# Computed edits to a nanobody against a LysR substrate-binding domain

## The starting design

The target was a LysR substrate-binding domain-containing protein from Acinetobacter, and the sequence used may be one domain of it. LysR-type proteins are bacterial transcription regulators whose substrate-binding domain senses small molecules.

Target sequence: MTNFDITNSERCFKIALTDIGGLYFLPKIYEKLDKIAPNISLEVVSMDMNKLTDWLITGKIDAAICNKNLEDRNINTLKLFQEKYVCLVSNNIKLENNELTLQQFLKENHAIVSASTGHNLVENYLNKKGLRRKIKLRVPQFSILNELIEKHNLIVTVPERISLFFESNKNINIYDVPFELPEFDITLHWYKKSSDIAAQKWFIKFLQHTLNNLTI

The binder was a nanobody, a single antibody domain that meets its target mainly through three loops, CDR1 to CDR3. Residues were numbered sequentially along each chain.

Starting binder sequence: QVQLQESGGGLVQAGGSLRLSCAASGTKISKRPSGWYRQAPGKERELVAGIGFTGGILYADSVKGRFTISRDNAKNTVYLQMNSLKPEDTAVYYCAVRDRGRRLRSLRGGYWGQGTQVTVSS

Backbone model:
């Protein structure tokens, strides 16, 4: 196995992310990559949870960051951190006692993202409890929802770290989900046999190092 | 009954450093958003740095790269390391533990410390 020539390589590495994963992770990944390996490029592949295992094994992507364990013997997993969901709520929705109750949560209109993003845990929980919310809008990505939340009285459920990007928007309030939903892990995934290829081995170690510092 | 005890304020020359501490009792900082706020004379109180309870961090643009917020859950304490201090950083600094579901930048609700004076001389 020959060493990977980081300085001169023009290789393109491919990583699967959701749009909010890109918002949170990509600035740190790219900043470091550009500094140490300026000729290497990245391609971000839109998240599809149903295809991730196949994409990793066949080499269509080199890595993925998502909110679920893939549970395949050919896939390695590293926990990056724990996360939880919160609700983004238009300031126009009046809440008694400054609290989003379960009854109001179920009564209000919601927008959700495609299950292919992996962000279907709230729906899974509600279905298990025999509860149903009013879903008025289904979109492929979270970023589409920004303007719609404040103007159209929609509730959107997002990871807490993503809600911090909305902190300057006075027209959107942030509330806990009104039921006991477990925290979930954000995880890095790669094909087990990637360690047999010098370029792949380097890229995975690079990601592990770069993303370990996100614990700040 | 929740109590927040700030310490570490004082007078410092421009370019210097201070470390503020906020010891909490009656609540666990690991279970609520928390942060540091400041109020200069004649100005509104503003967020300096905040931590969501899962560990996400938000800084005011004016302090980014100079200040570092951290917390020690075992000691139930929030810290603010302030480096490269400027006269414009002169203010009373407040620790707060926020209600769950409140924006960190909101000034309403939660529990507040009494404040500690930071004065940066030119």
């Amino acid at each position: 196995m020959t060493n990977f020539d980081i300085t001169n390589s023009e290789r393109c590495f491919k990583i699967a992310l959701t749009d909010i994963g890109g918002l949170y992770f990509l600035p740190k990944i790219y900043e470091k990559l550009d500094k140490i390996a300026p000729n290497i490029s990245l391609e971000v592949v839109s998240m599809d949870m149903n295809k991730l295992t196949d994409w990793l094994i066949t080499g269509k992507i080199d890595a993925a960051i998502c909110n679920k364990n893939l549970e395949d013997r050919n896939i390695n997993t590293l926990k990056l951190f724990q996360e939880k969901y919160v609700c983004l709520v238009s300031n126009n929705i009046k809440l008694e006692n400054n609290e989003l109750t379960l009854q109001q949560f179920l009564k209000e209109n919601h927008a959700i993202v495609s299950a292919s993003t992996g962000h279907n845990l709230v729906e899974n929980y509600l279905n298990k409890k025999g509860l149903r919310r009013k879903i008025k809008l289904r979109v492929p990505q979270f970023s589409i929802l920004n303007e719609l939340i404040e103007k159209h009285n929609l509730i959107v459920t997002v990871p807490e770290r993503i809600s911090l990007f909305f902190e300057s928007n006075k027209n959107i309030n942030i509330y806990d989900v009104p039921f006991e939903l477990p925290e979930f892990d954000i995880t890095l995934h790669w094909y087990k046999k990637s360690s047999d290829i010098a370029a792949q081995k380097w890229f995975i170690k690079f990601l592990q190092h770069t993303l370990n510092n996100l614990t700040i | 009954q929740v109590q927040l005890q700030e310490s570490g304020g004082g007078l410092v020359q421009a370019g210097g450093s201070l470390r503020l501490s906020c010891a909490a009792s009656g609540t666990k900082i690991s279970k609520r958003p928390s942060g540091w706020y400041r109020q200069a004379p004649g100005k509104e109180r503003e967020l300096v740095a905040g931590i969501g309870f899962t560990g996400g961090i938000l800084y005011a643009d004016s302090v980014k790269g100079r200040f570092t917020i951290s917390r020690d859950n075992a000691k139930n304490t929030v810290y603010l390391q302030m480096n490269s201090l400027k006269p414009e950083d002169t203010a009373v600094y407040y620790c707060a533990v926020r209600d769950r579901g409140r924006r960190l930048r909101s000034l309403r609700g939660g529990y507040w410390g009494q404040g500690t004076q930071v004065t940066v001389s030119s």

All structures and all changes in binding described here were computed, not measured.

In the starting model, CDR2 and CDR3 did most of the work. In CDR2, Phe53 lay against target Lys84, and its backbone hydrogen-bonded to target Glu160. Thr54 hydrogen-bonded to target Glu83, Glu160 and Arg161, while Leu58 rested on target Glu167. In CDR3, Arg100 formed a salt bridge with target Asp176 but also sat near the like charge of target Lys84. Arg103, Leu104 and Arg105 gathered around target Glu167, and Arg105 also hydrogen-bonded to target Ser168.

Each step below applied one or two edits to the running best, which was replaced only when a variant was predicted to bind better.

## p.Phe53Arg/p.Gly101Trp

The p.Phe53Arg/p.Gly101Trp change was predicted to hurt binding, and the starting design remained the running best. Phe53 had covered target Lys84, while Gly101 in CDR3 had only brushed target Ile174 and Tyr175. The model could not place either new side chain reliably. Arginine probably suited position 53 poorly because it brought a positive charge towards target Lys84, but the two edits were not separated.

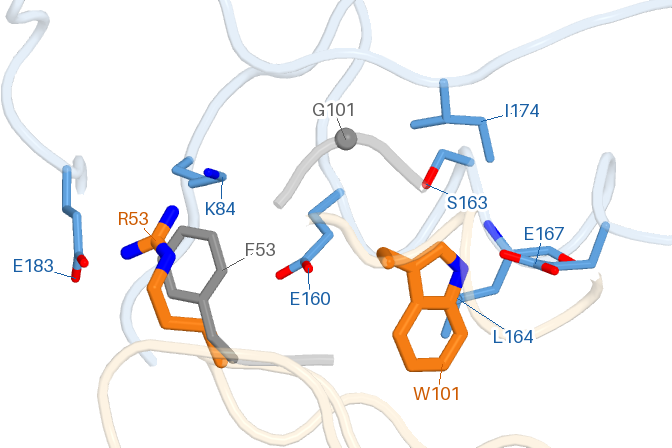
The p.Phe53Arg/p.Gly101Trp variant laid onto the earlier design's pose, with old side chains in gray, new ones in orange and target residues, including Lys84, Glu160 and Ile174, in blue. Here and below, any dashes link polar atoms that lie close in one sampled model; the text goes by what most predictions agree on, which may be fewer bonds.

## p.Ile57Trp/p.Leu58Tyr

Binding with p.Ile57Trp/p.Leu58Tyr was predicted to worsen, so the running best did not change. In CDR2, Ile57 had made slight contact with target Leu164 and Ile216, and Leu58 had rested on target Glu167. The variant's contacts could not be modelled dependably. The two bulkier aromatic side chains may have been too large for the space available.

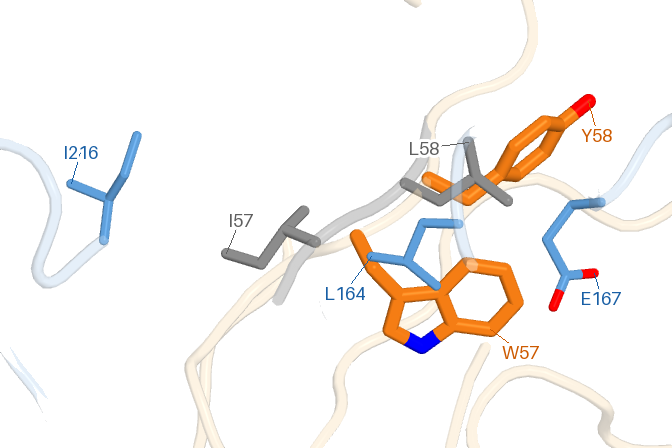
The p.Ile57Trp/p.Leu58Tyr variant laid onto the earlier design's pose, with target Leu164, Glu167 and Ile216.

## p.Arg103Glu

Computed for p.Arg103Glu: weaker binding to the target. The edit was not kept. The Arg103 side chain in CDR3 had hydrogen-bonded to the backbone of target Glu167 and lain against target Glu167, Lys170 and Ile174. No trustworthy placement emerged for the glutamate. The likely problem was charge, since the edit replaced a positive side chain with a negative one beside target Glu167.

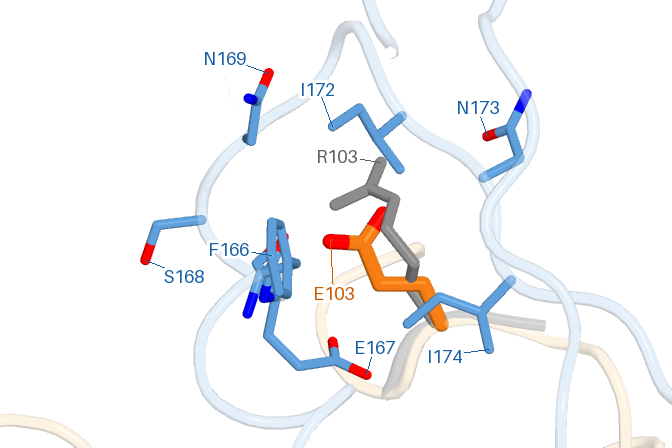
The p.Arg103Glu variant laid onto the earlier design's pose, with target Glu167, Ser168, Asn169 and Ile174 among the residues drawn.

## p.Gly55Glu/p.Arg102Lys

The p.Gly55Glu/p.Arg102Lys change was predicted to hurt binding, and the running best stood. Gly55 in CDR2 had lightly touched target Arg161, and Arg102 in CDR3 had lightly touched target Asn98 and Ile174. Neither replacement settled into a dependable position. The contacts do not explain the loss: a glutamate near target Arg161 could have been favorable, and lysine kept the positive charge at 102.

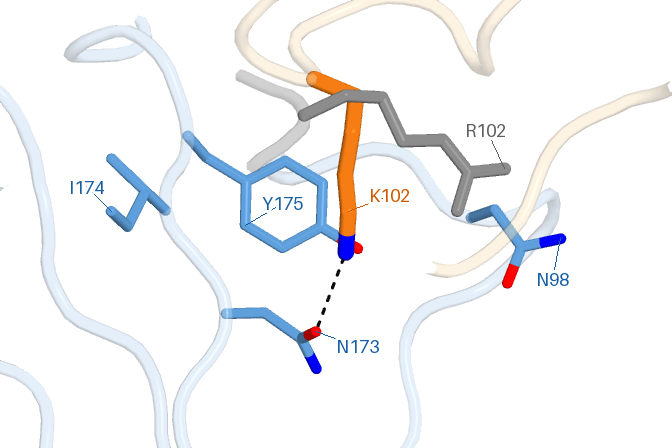
The p.Arg102Lys edit, with target Asn98, Asn173, Ile174 and Tyr175.

## p.Phe53Tyr/p.Leu58Met

Binding with p.Phe53Tyr/p.Leu58Met was predicted to worsen, and neither edit was carried forward. Phe53 still covered target Lys84 in the running best, and Leu58 still rested on target Glu167. The model gave no firm position for either new side chain. Both edits were conservative, so the old contacts offer little explanation; tyrosine's added hydroxyl may have been unwelcome at 53.

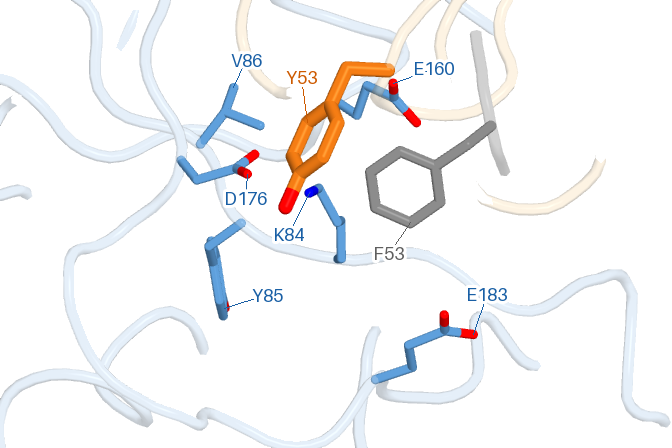
The p.Phe53Tyr edit laid onto the earlier design's pose, with target Lys84, Val86, Glu160 and Glu183 among the residues drawn.

## p.Thr54Ser

Computed for p.Thr54Ser: tighter binding to the target. This variant became the running best. Thr54 in CDR2 had hydrogen-bonded to target Glu83, Glu160 and Arg161. Ser54 kept the bonds to Glu83 and Glu160, along with its backbone bond to Glu160, but lost the one to Arg161 and some packing. Meanwhile, the binder's Phe53 gained contact with target Val86 and Glu160. Serine is smaller yet keeps the hydroxyl, which may have let the neighboring phenylalanine settle closer.

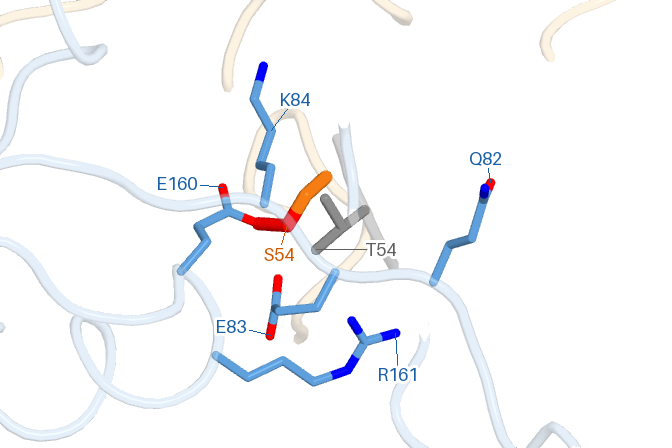
The p.Thr54Ser edit, with target Gln82, Glu83, Lys84, Glu160 and Arg161.

## p.Gly109Asn

The p.Gly109Asn change was predicted to hurt binding badly, and the serine variant remained the running best. Gly109 lies late in CDR3 and had no steady contact with the target. The asparagine could not be placed with any assurance. Interface contacts therefore do not explain the result; an effect on the loop's own shape is possible, because glycine is unusually flexible.

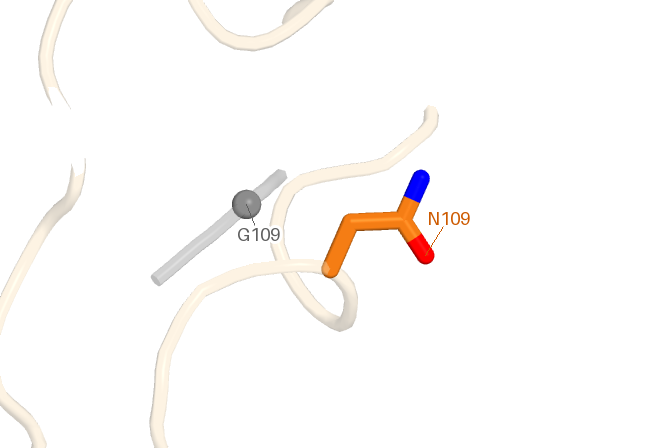
The p.Gly109Asn variant laid onto the earlier design's pose, with no target residue close enough to be drawn.

## p.Ile57Pro/p.Gly101Arg

Binding with p.Ile57Pro/p.Gly101Arg was predicted to worsen greatly, so the running best was unchanged. Ile57 had by then been packing on target Thr215, while Gly101 only grazed target Asn98, Asn173, Ile174 and Tyr175. Neither new residue had a reliable modelled position. Proline's rigidity may have disturbed CDR2, although the arginine could equally have been responsible.

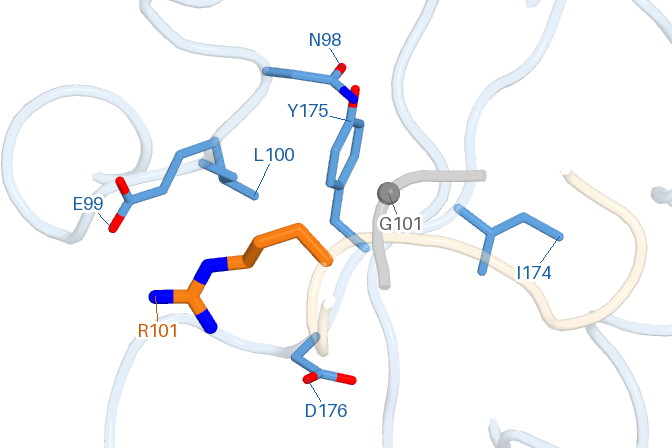
The p.Gly101Arg edit, with target Asn98, Glu99, Ile174, Tyr175 and Asp176 among the residues drawn.

## p.Tyr59Asn/p.Arg102Gly

Computed for p.Tyr59Asn/p.Arg102Gly: much tighter binding to the target. The pair was carried forward as the running best. Tyr59 in CDR2 had touched target Ile216 lightly, and Asn59 touched target Thr215 and Ile216 no more firmly. In CDR3, Arg102 had made only slight contact, whereas Gly102 formed a backbone-to-backbone hydrogen bond with target Ile174. The binder's Phe53 gained contact with target Glu183 but lost Val86 and Glu160. Removing the bulky arginine side chain may have allowed the closer backbone approach, though the share of each edit is unknown.

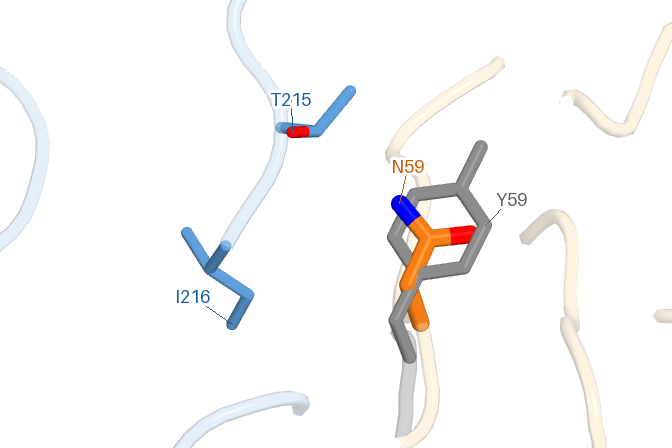
The p.Tyr59Asn edit, with target Thr215 and Ile216.

## p.Gly56Ser/p.Arg103Tyr

The p.Gly56Ser/p.Arg103Tyr change was predicted to hurt binding badly, and the running best stayed in place. Gly56 in CDR2 had just touched target Arg161 and Leu164. Arg103 had still been bonding to the backbone of target Glu167 and lying against target Lys170 and Ile174. The variant's contacts were too uncertain to read. Tyrosine lacks arginine's positive charge, a plausible handicap beside target Glu167.

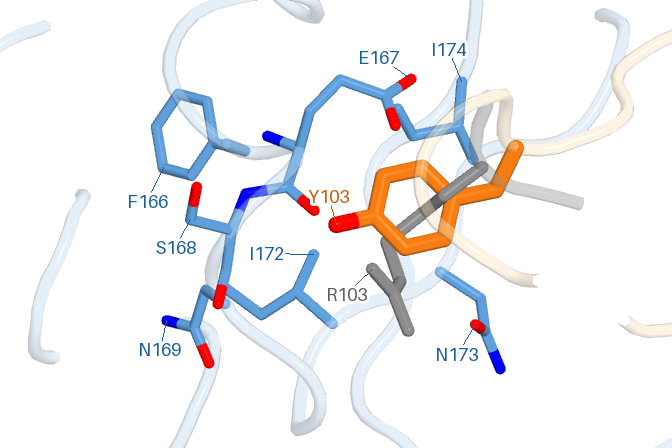
The p.Arg103Tyr edit laid onto the earlier design's pose, with target Glu167, Ser168, Asn173 and Ile174 among the residues drawn.

## p.Gly56Asp

Binding with p.Gly56Asp was predicted to worsen greatly, and glycine was retained in the running best. Gly56 had lightly touched target Arg161 and Leu164. The aspartate had no dependable modelled placement. Its negative charge might have suited target Arg161, so limited room for any side chain is the likelier reason.

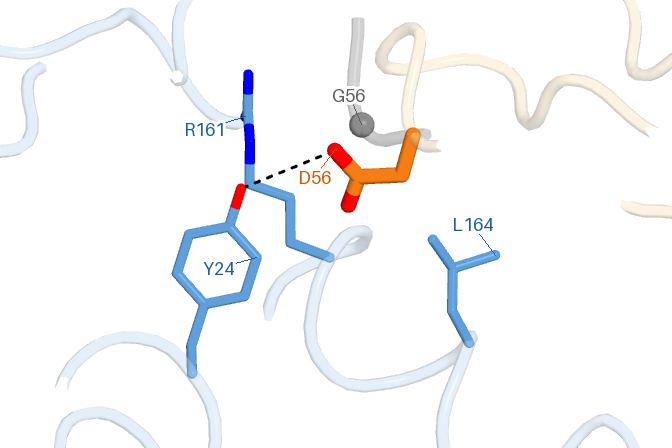
The p.Gly56Asp edit, with target Tyr24, Arg161 and Leu164.

## p.Ser54Thr/p.Arg103Leu

Computed for p.Ser54Thr/p.Arg103Leu: much weaker binding to the target. Neither edit was kept. Ser54 in the running best had hydrogen-bonded to target Glu83, Glu160 and Arg161, with backbone bonds to the last two. The Arg103 side chain had held the backbone of target Glu167. Neither replacement could be positioned with certainty. Leucine can neither carry a charge nor hydrogen-bond through its side chain, which probably counted against it at 103.

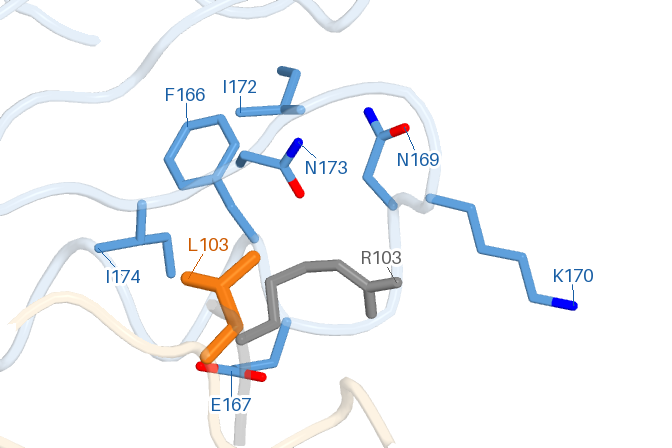
The p.Arg103Leu edit laid onto the earlier design's pose, with target Glu167, Lys170 and Ile174 among the residues drawn.

## p.Ser54Ala/p.Gly101Ser

The p.Ser54Ala/p.Gly101Ser change was predicted to hurt binding badly, leaving the running best as it was. Here the new contacts could be read. Ala54 kept its backbone bonds to target Glu160 and Arg161 but lost every side-chain hydrogen bond. At 101, the glycine's backbone bond to target Asn98 gave way to packing on target Tyr175. Loss of the serine hydroxyl was a likely cause, but the edit at 101 may have contributed.

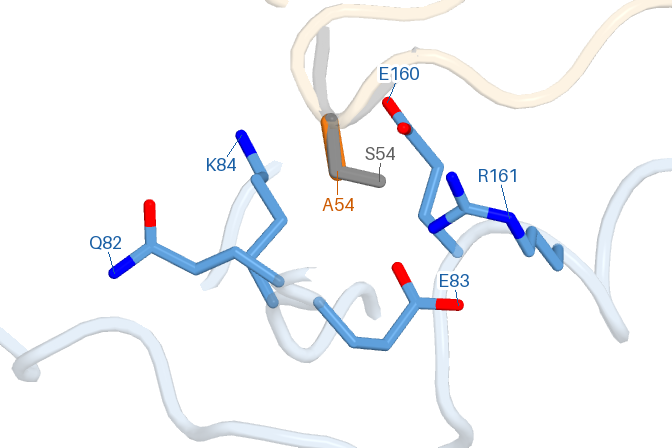
The p.Ser54Ala edit, with target Gln82, Glu83, Lys84, Glu160 and Arg161.

## p.Phe53Pro

Binding with p.Phe53Pro was predicted to worsen greatly, so phenylalanine stayed in the running best. Phe53 had been lying against target Lys84 and Glu183, with its backbone bonded to target Glu160. The proline could not be placed reliably. It offers no aromatic ring to cover that surface, which probably explains the loss.

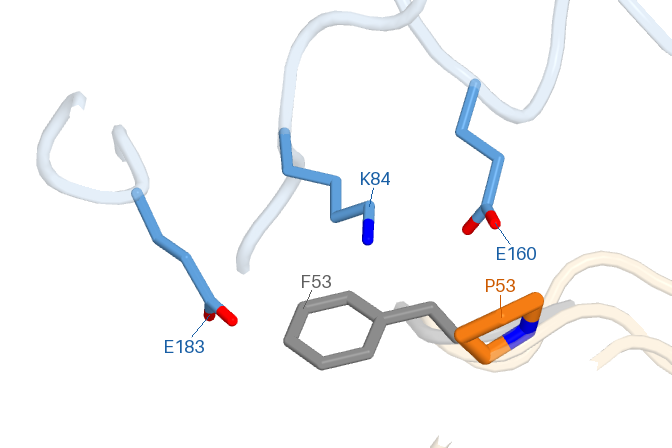
The p.Phe53Pro edit, with target Lys84, Glu160 and Glu183.

## p.Arg100Gly/p.Leu104Tyr

Computed for p.Arg100Gly/p.Leu104Tyr: much weaker binding to the target. The running best was not replaced. Arg100 had by then made only light contact with target Glu99 and Asp176, while Leu104 had packed on target Glu167 and bonded to it through its backbone. The model offered no firm view of the new contacts. Glycine removed a positive charge facing two acidic residues, a possible reason, but the edits were not tested apart.

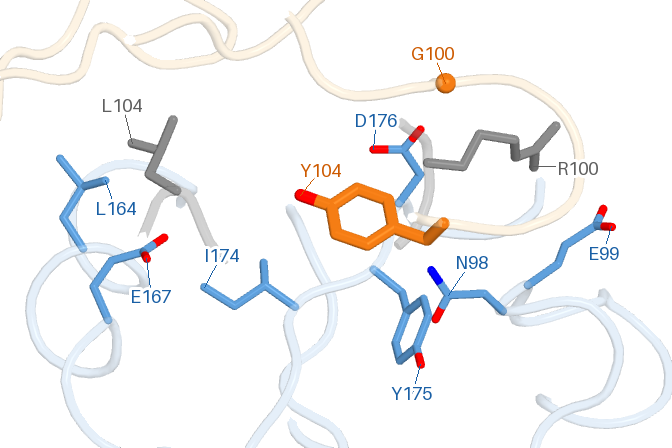
The p.Arg100Gly/p.Leu104Tyr variant laid onto the earlier design's pose, with target Glu99, Glu167 and Asp176 among the residues drawn.

## p.Gly52Ser/p.Ser54Thr

The p.Gly52Ser/p.Ser54Thr change was predicted to hurt binding badly, and the running best was kept. Gly52 in CDR2 had merely brushed target Glu160, while Ser54 had kept its hydrogen bonds to target Glu83, Glu160 and Arg161. No dependable contacts were modelled for the pair. Threonine's extra bulk at 54 may again have been unhelpful, but serine at 52 could also have contributed.

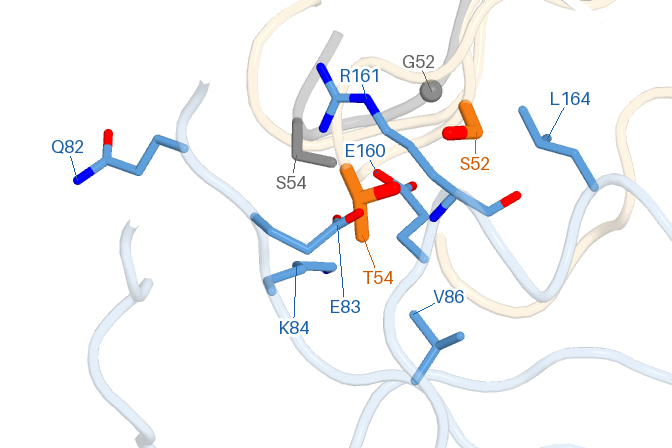
The p.Gly52Ser/p.Ser54Thr variant laid onto the earlier design's pose, with target Glu83, Glu160, Arg161 and Leu164 among the residues drawn.

## p.Gly52Ile/p.Arg100Lys

Binding with p.Gly52Ile/p.Arg100Lys was predicted to improve, and the variant became the running best. Gly52 had barely met target Glu160, whereas Ile52 packed on target Glu160, Arg161 and Leu164. Arg100 had touched target Glu99 and Asp176 lightly; Lys100 formed a salt bridge with Glu99 and a backbone-to-backbone hydrogen bond with Asp176. Elsewhere, the binder's Lys31 gained a salt bridge with target Glu183 and Phe53 reached target Gln82, while Leu58 lost contact with target Ile216 and Arg32 came near the like charge of target Lys84. The added greasy surface and the new charge pairing probably both helped, but their shares cannot be separated.

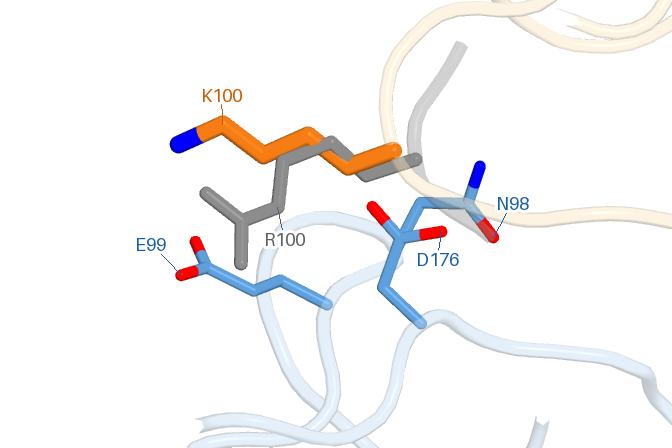
The p.Arg100Lys edit, with target Asn98, Glu99 and Asp176.

## The overall best design

The last running best was also the best overall, and it was predicted to bind far better than the starting design. It carried p.Gly52Ile/p.Thr54Ser/p.Tyr59Asn/p.Arg100Lys/p.Arg102Gly.

Final binder sequence: QVQLQESGGGLVQAGGSLRLSCAASGTKISKRPSGWYRQAPGKERELVAGIIFSGGILNADSVKGRFTISRDNAKNTVYLQMNSLKPEDTAVYYCAVRDKGGRLRSLRGGYWGQGTQVTVSS

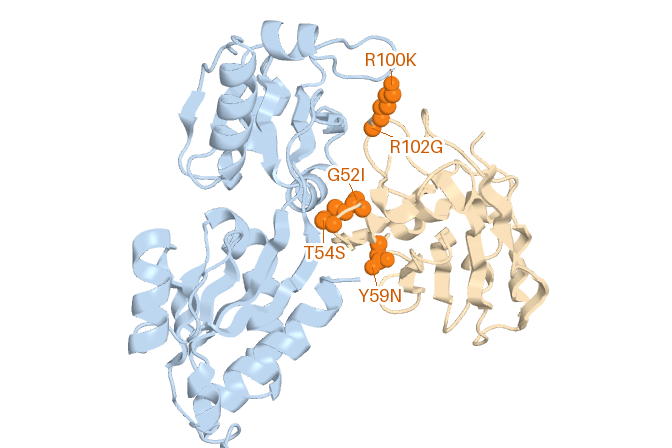
The whole final complex, with the target in pale blue, the binder in pale orange, and the side chains that differ from the start as orange spheres.

## What this target wants from a binder

The predictions favor a binder that answers an acidic surface with well-placed positive charge. In the final model, Lys31 paired with target Glu183, Arg32 with target Asp176 and Lys100 with target Glu99. Arg103 is the best-supported case: glutamate alone was predicted to be worse, and tyrosine and leucine also lost, though each came with another edit. Its side chain bonds to the backbone of target Glu167, so a long, positive, hydrogen-bonding residue appears to fit there.

CDR2 seems to need a plain aromatic at 53, where phenylalanine lies over target Lys84. Proline alone was predicted to be much worse, while arginine and tyrosine lost only in pairs. Position 54 favors a small side chain with a hydroxyl. Serine beat threonine when tested alone, and the losses with threonine and alanine in pairs agree with that. Isoleucine at 52 gained greasy contact with target Leu164, but it arrived together with Lys100. At 58, leucine outlasted tyrosine and methionine, again only in paired tests.

Most of the loop glycines deserve caution. The predictions favor keeping Gly56 and Gly109, since a single edit at each was much worse. Gly101 and Gly55 are less certain, because every edit there had a partner. Gly102 brought a backbone bond to target Ile174, although its benefit was not separated from that of Asn59. Overall, the predictions favor preserving close backbone contacts, and they advise against negative charge at 103, beside target Glu167, and against adding a side chain at 56.